Nanobody design against a Bacillaceae threonine dehydratase

The target is a threonine dehydratase from Bacillaceae, possibly a single domain of it. The site lies mainly on strands and nearby loops, mixing hydrophobic side chains with charged ones.

Target sequence: MEYLLKSKSSAIPCLIEADPGSNLYMIRSADTSGQGFNTKEELIQWVEENWNPEDFEDPEELKQAIRRISAD

Starting nanobody: QVQLVESGGGLVQAGGSLRLSCVVSGSIPSSNLFGWYRQAPGKQRELVAAIGSRGATYYVDSVKGRFTISKDNAKKTVYLQMNSLKPEDTADYFCNLIQFTERPLFVWGQGTQVTVSS

Predicted complex (target, then binder):
Amino acid sequence: MEYLLKSKSSAIPCLIEADPGSNLYMIRSADTSGQGFNTKEELIQWVEENWNPEDFEDPEELKQAIRRISAD
Amino acid sequence: QVQLVESGGGLVQAGGSLRLSCVVSGSIPSSNLFGWYRQAPGKQRELVAAIGSRGATYYVDSVKGRFTISKDNAKKTVYLQMNSLKPEDTADYFCNLIQFTERPLFVWGQGTQVTVSS
Repeated sequence: MEYLLKSKSSAIPCLIEADPGSNLYMIRSADTSGQGFNTKEELIQWVEENWNPEDFEDPEELKQAIRRISAD
Repeated sequence: QVQLVESGGGLVQAGGSLRLSCVVSGSIPSSNLFGWYRQAPGKQRELVAAIGSRGATYYVDSVKGRFTISKDNAKKTVYLQMNSLKPEDTADYFCNLIQFTERPLFVWGQGTQVTVSS
């Protein structure tokens, strides 16, 4: 799964990649910095602690992305 | 050395369609982000659409339902299909690639002009 999520203040979108088949869990912040995780639970926890849905153009897209990653 | 060349711009009447192409030369890393940006006279450059290496897309609200970003990996080409064009879509359109290596690298095309007449 891959999600492009645009914050209100940035020129480029944030990125989430969560693919259990390839054991790939990572984010890219709007400054292009990236961070990998060992599990989907670690990725979800990090995003929930570090990204505020209200900072995004569509907060529901971020919440939906997290729900879909969690259910996978 | 990656290079981007845009094409497909031109003059079109409102309600018309155009398809922009962005041809990539050089090697594309597996972790990347392509974007179409536009800049109208007197305005700041804005992101119009983006496509991730795994196919996720983003569209700015003003073009949702009218524009479609896509890519053809075999041709190393990124497209922007623009339908139901409006005079407000008039701008210089730029293709962008972000290569997510250890130090992300930005590559820009030279742009292609789109003019939508009323």

Every structure here is computed, and every gain, loss or tie is an estimate rather than a measurement. Numbering is sequential along each chain, not by an antibody scheme. Each candidate makes replacements in the parent sequence, the best binder so far. Residues belong to the binder unless marked as the target's.

1. L33I+R54L+F100Y changes all three CDRs. L33 rests on target L4 and P13, R54 forms salt bridges with target E17 and D19, and F100 lies against target R28 and T32. The predicted effect is negative. I33 and Y100 both reach target L15, but the salt bridges disappear, as does the ring's contact with target T32. These losses may outweigh the gains.

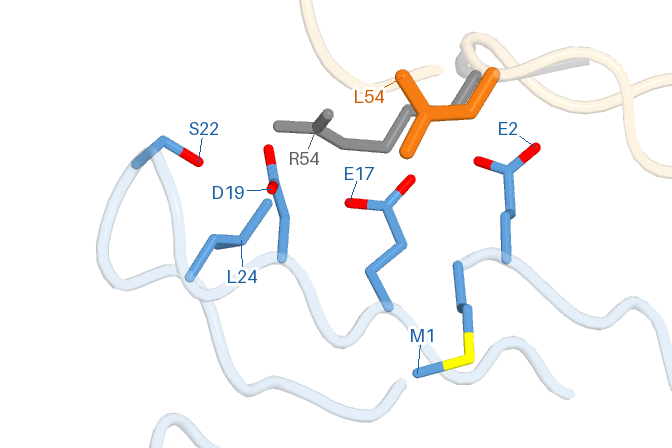
R54L beside target M1, E2, E17 and D19, with the old side chain gray, the new one orange and target residues blue. Here and below, any dashes link polar atoms that lie close in one sampled model; a bond that most other predictions lack is treated as absent in the text.

2. In F34M+F106H, F34 of CDR1 has no lasting target contact, while F106 of CDR3 leans on target T32. The candidate has a negative predicted effect. M34 makes no steady contact either, and H106 only grazes target I12 and T32, suggesting that a smaller, more polar ring covers this patch poorly.

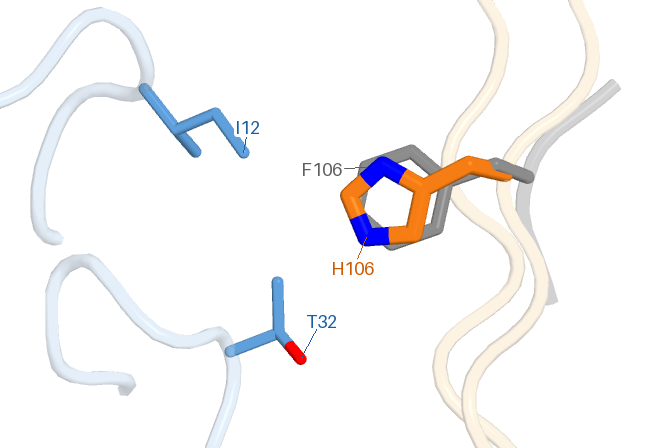
F106H with target I12 and T32.

3. S31T+L33I alters CDR1, where S31 brushes target R28 and L33 meets target L4 and P13. The predicted effect is neutral, and the parent sequence stays. T31 lightly touches target L15, E17 and M26, while I33 keeps leucine's partners. Small gains and losses elsewhere may cancel.

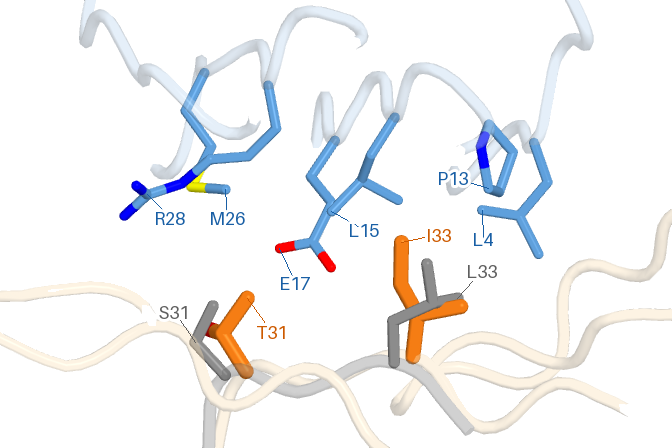
L33I and S31T with target L4, P13, L15, E17, M26 and R28.

4. I51L+R54G+T57V replaces the salt-bridging arginine and two CDR2 residues that skim target L4. The predicted effect comes out negative. L51 and V57 remain marginal. G54 keeps the backbone hydrogen bond to target E2, but losing the side chain's packing and charge pairing is a plausible cost.

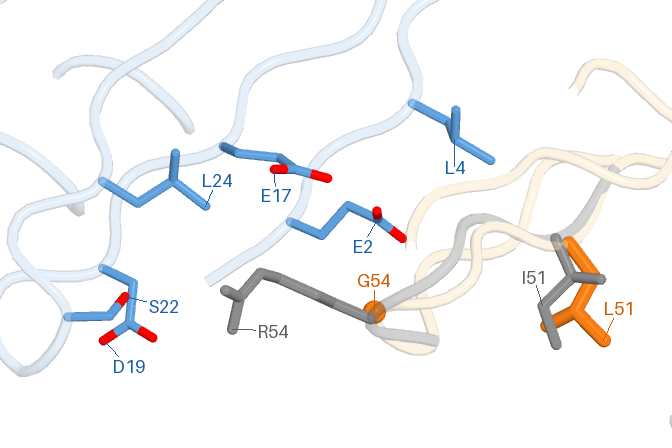
R54G and I51L with target E2, L4, E17 and D19.

5. R54K+T57F exchanges the arginine between target E17 and D19 for lysine and enlarges T57, at the fringe of target L4. Here the predicted effect is negative. K54 pairs only with target E17, and F57 gains nothing. Lysine's single amine may span two carboxylates less readily than arginine's broad guanidinium.

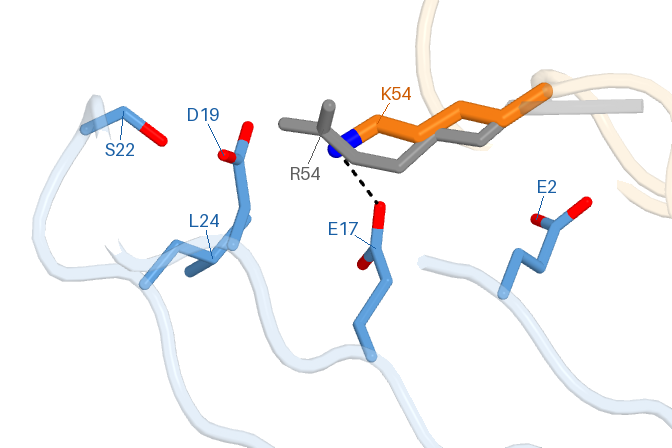
R54K with target E2, E17 and D19.

6. P29A+L33I+R54L changes a CDR1 proline with no steady target contact, the leucine on target L4 and P13, and the salt-bridging arginine. The predicted effect is positive, and this becomes the parent sequence. I33 adds target L15, L54 lies against target E2 and E17 without salt bridges, and framework Y37 meets target A11. Candidate 1 shares two of these replacements, so the difference lies in adding P29A, keeping F100, or both. Alanine might relax CDR1, but the contacts do not settle this.

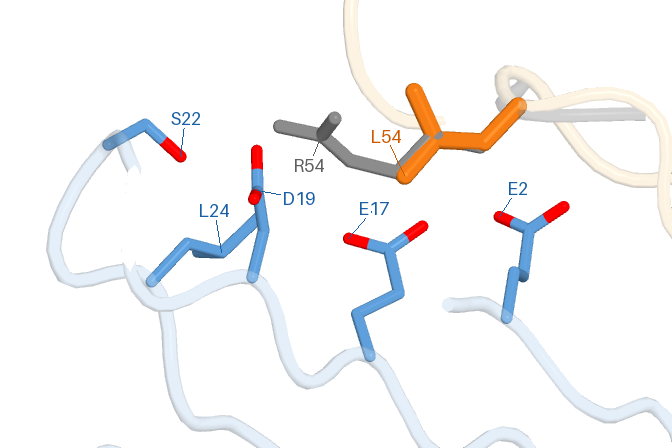
R54L with target E2, E17, D19 and L24.

7. Y58F+I98V acts on a CDR2 tyrosine that touches target K6 and hydrogen-bonds to target E57, and a CDR3 isoleucine that grazes target I12 and T32. The predicted effect is strongly negative. F58 retains target K6 but loses the hydrogen bond, V98 stays peripheral, and I33 slips off target P13. The missing hydroxyl is a likely contributor, though it is not tested alone.

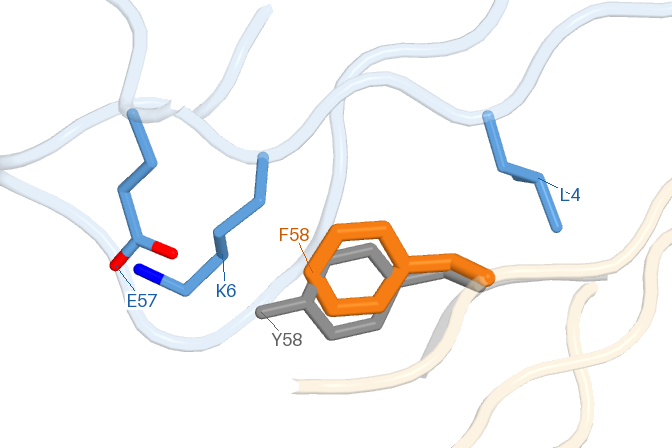
Y58F with target L4, K6 and E57.

8. In I33S+I51V+L54T, I33 covers target L4, P13 and L15, I51 skims target L4, and L54 meets target E2 and E17. A strongly negative predicted effect follows. The binder cannot be placed reliably, so its contacts are unknown. Serine probably leaves the hydrophobic patch under position 33 poorly covered.

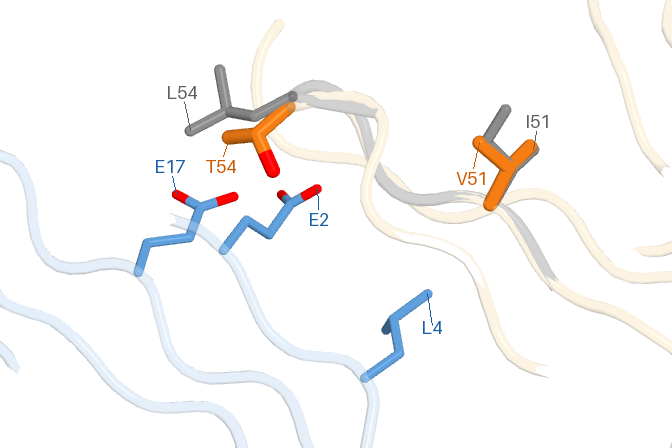
L54T and I51V overlaid on the parent's pose, with target E2, L4 and E17.

9. L54R+I98A restores arginine beside target E2 and E17 and shortens I98, which lightly touches target I12 and T32. The predicted effect is negative by a wide margin. R54 regains a salt bridge to target E17, while A98 has no lasting contact. So small a contact loss hardly explains the result; I98 may help shape CDR3.

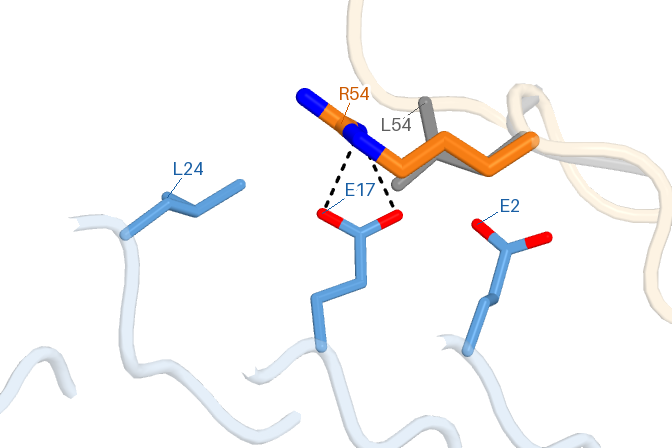
L54R with target E2, E17 and L24.

10. L54Y+F100Q puts a ring where leucine meets target E2 and E17, and removes one from target R28 and T32. Its predicted effect is strongly negative, and no dependable arrangement of the complex emerges. Crowding at 54 or the loss of a flat aromatic surface at 100 could be responsible.

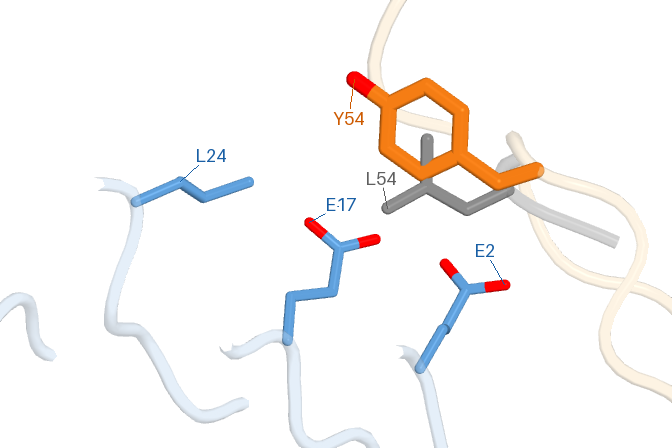
L54Y overlaid on the parent's pose, with target E2, E17 and L24.

11. G55H+Y58G replaces the CDR2 glycine whose backbone bonds to target E2, and the tyrosine spanning target K6 and E57. The predicted effect is sharply negative, with the binder's placement uncertain. Glycine cannot supply tyrosine's ring or hydroxyl, and histidine may strain the loop at 55.

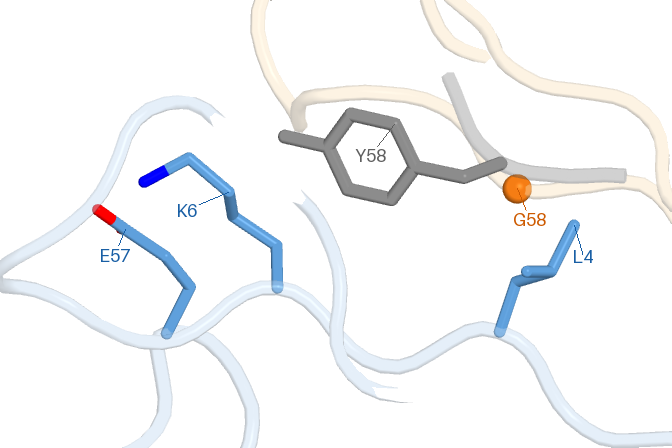
Y58G with target L4, K6 and E57.

12. L54Q+F100E+P104T makes three contacts more polar: L54 on target E2 and E17, F100 on target R28 and T32, and P104 on target T32. The candidate shows a large negative predicted effect and has no trustworthy docked position. Glutamate could in principle pair with target R28, but nonpolar surface appears to matter more.

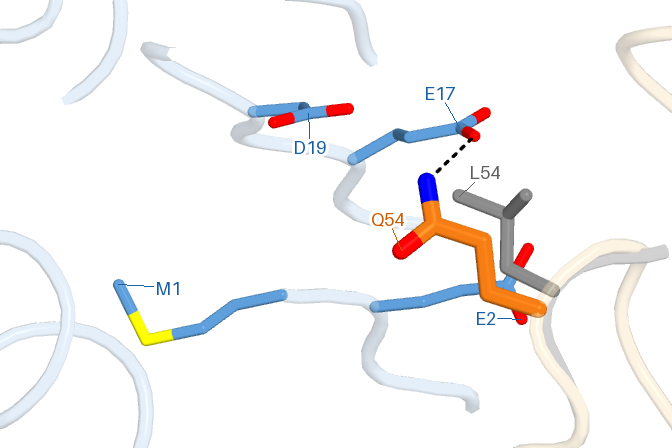
L54Q with target M1, E2, E17 and D19.

13. L54R+G55D+A56S changes three consecutive CDR2 residues that make backbone hydrogen bonds to target E2; A56 also nestles against target E2, Y3 and L4. The predicted effect is strongly negative. R54 pairs with target D19, but D55 loses its backbone bond. S56 adds a hydrogen bond to target E2 while giving up target Y3 and L4. Charge repulsion at 55 and poorer packing at 56 may both contribute.

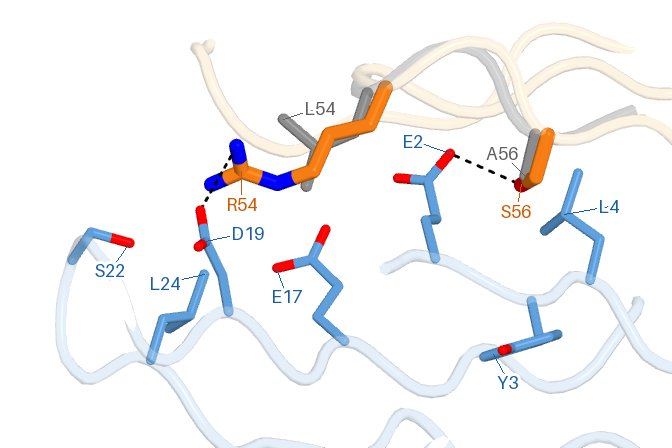
L54R and A56S with target E2, Y3, L4, E17 and D19.

14. F100Y+P104V alters CDR3, where F100 contacts target R28 and T32, and P104 contacts target T32. With a positive predicted effect, this candidate becomes the parent sequence. Y100 keeps both partners and adds target L15, while V104 holds target T32. Broader coverage may explain the gain. In candidate 1, Y100 lacks the target T32 contact, so its value may depend on the accompanying replacements.

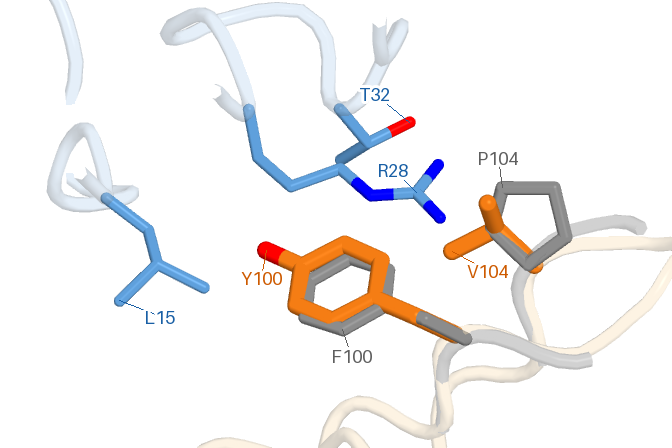
F100Y and P104V with target L15, R28 and T32.

15. In A56S+Q99L+Y100F, A56 touches target E2, Y3 and L4, Q99 of CDR3 has no steady partner, and Y100 covers target L15, R28 and T32. The predicted effect is heavily negative. S56 again trades target Y3 and L4 for a hydrogen bond, L99 gains nothing, and F100 keeps only target R28. S53 and L54 also lose hold of target E17. Thinner packing in both loops is the likely cause.

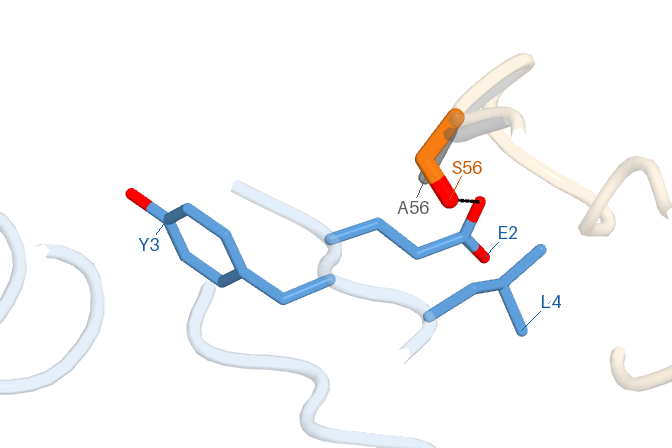
A56S with target E2, Y3 and L4.

16. S31T+L54R changes a serine that brushes target E17 and M26, and the leucine against target E2 and E17. The predicted effect is positive, and both replacements are kept. T31 skims target L15 and M26, and R54 bridges to both target E17 and D19, although S53 loses its hydrogen bond to target E17. The paired salt bridges plausibly help, since candidates 9 and 13 each form only one, but a contribution from T31 cannot be excluded.

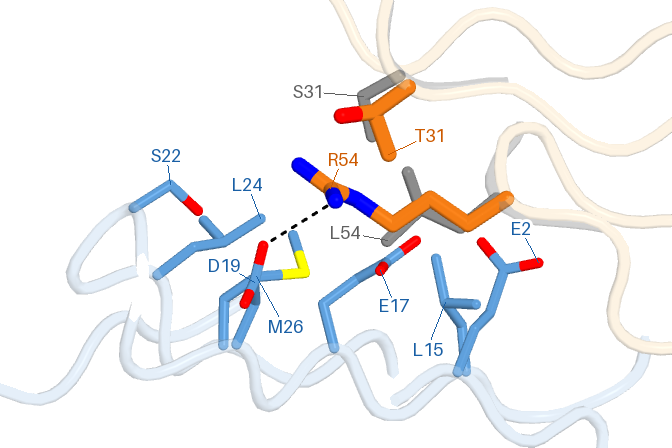
L54R and S31T with target E2, L15, E17, D19 and M26.

Candidate 16 is the best overall. It carries P29A+S31T+L33I+F100Y+P104V, is predicted to be far better than the start, and has a confidently modelled interface.

Final nanobody: QVQLVESGGGLVQAGGSLRLSCVVSGSIASTNIFGWYRQAPGKQRELVAAIGSRGATYYVDSVKGRFTISKDNAKKTVYLQMNSLKPEDTADYFCNLIQYTERVLFVWGQGTQVTVSS

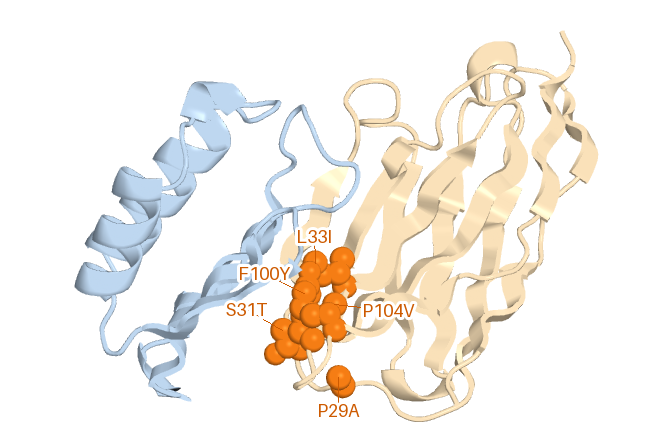
The final complex, with the target pale blue, the binder pale orange and side chains that differ from the start as orange spheres.

The predictions favor a binder whose CDR2 positions 53 to 56 make backbone hydrogen bonds to target E2, with glycine at 55 and alanine at 56. Arginine at 54 suits the acidic target pair E17 and D19, though leucine is workable, and tyrosine at 58 offers a ring to target K6 and a hydroxyl to target E57.

They also favor hydrophobic cover across the rest of the site: an aliphatic residue at 33 over target L4 and P13, supported by framework Y37 on target A11 and L47 on target K6 and P13. In CDR3, aromatic rings at 100 and 106 and a compact nonpolar residue at 104 gather around target T32, with I98 retained nearby. Because replacements come in groups, individual blame is uncertain, but the predictions argue against shrinking 33, 58 or 98, removing the hydroxyl at 58, putting polar side chains at 55 or 56, and giving up the hydrophobic rings at 100 and 106.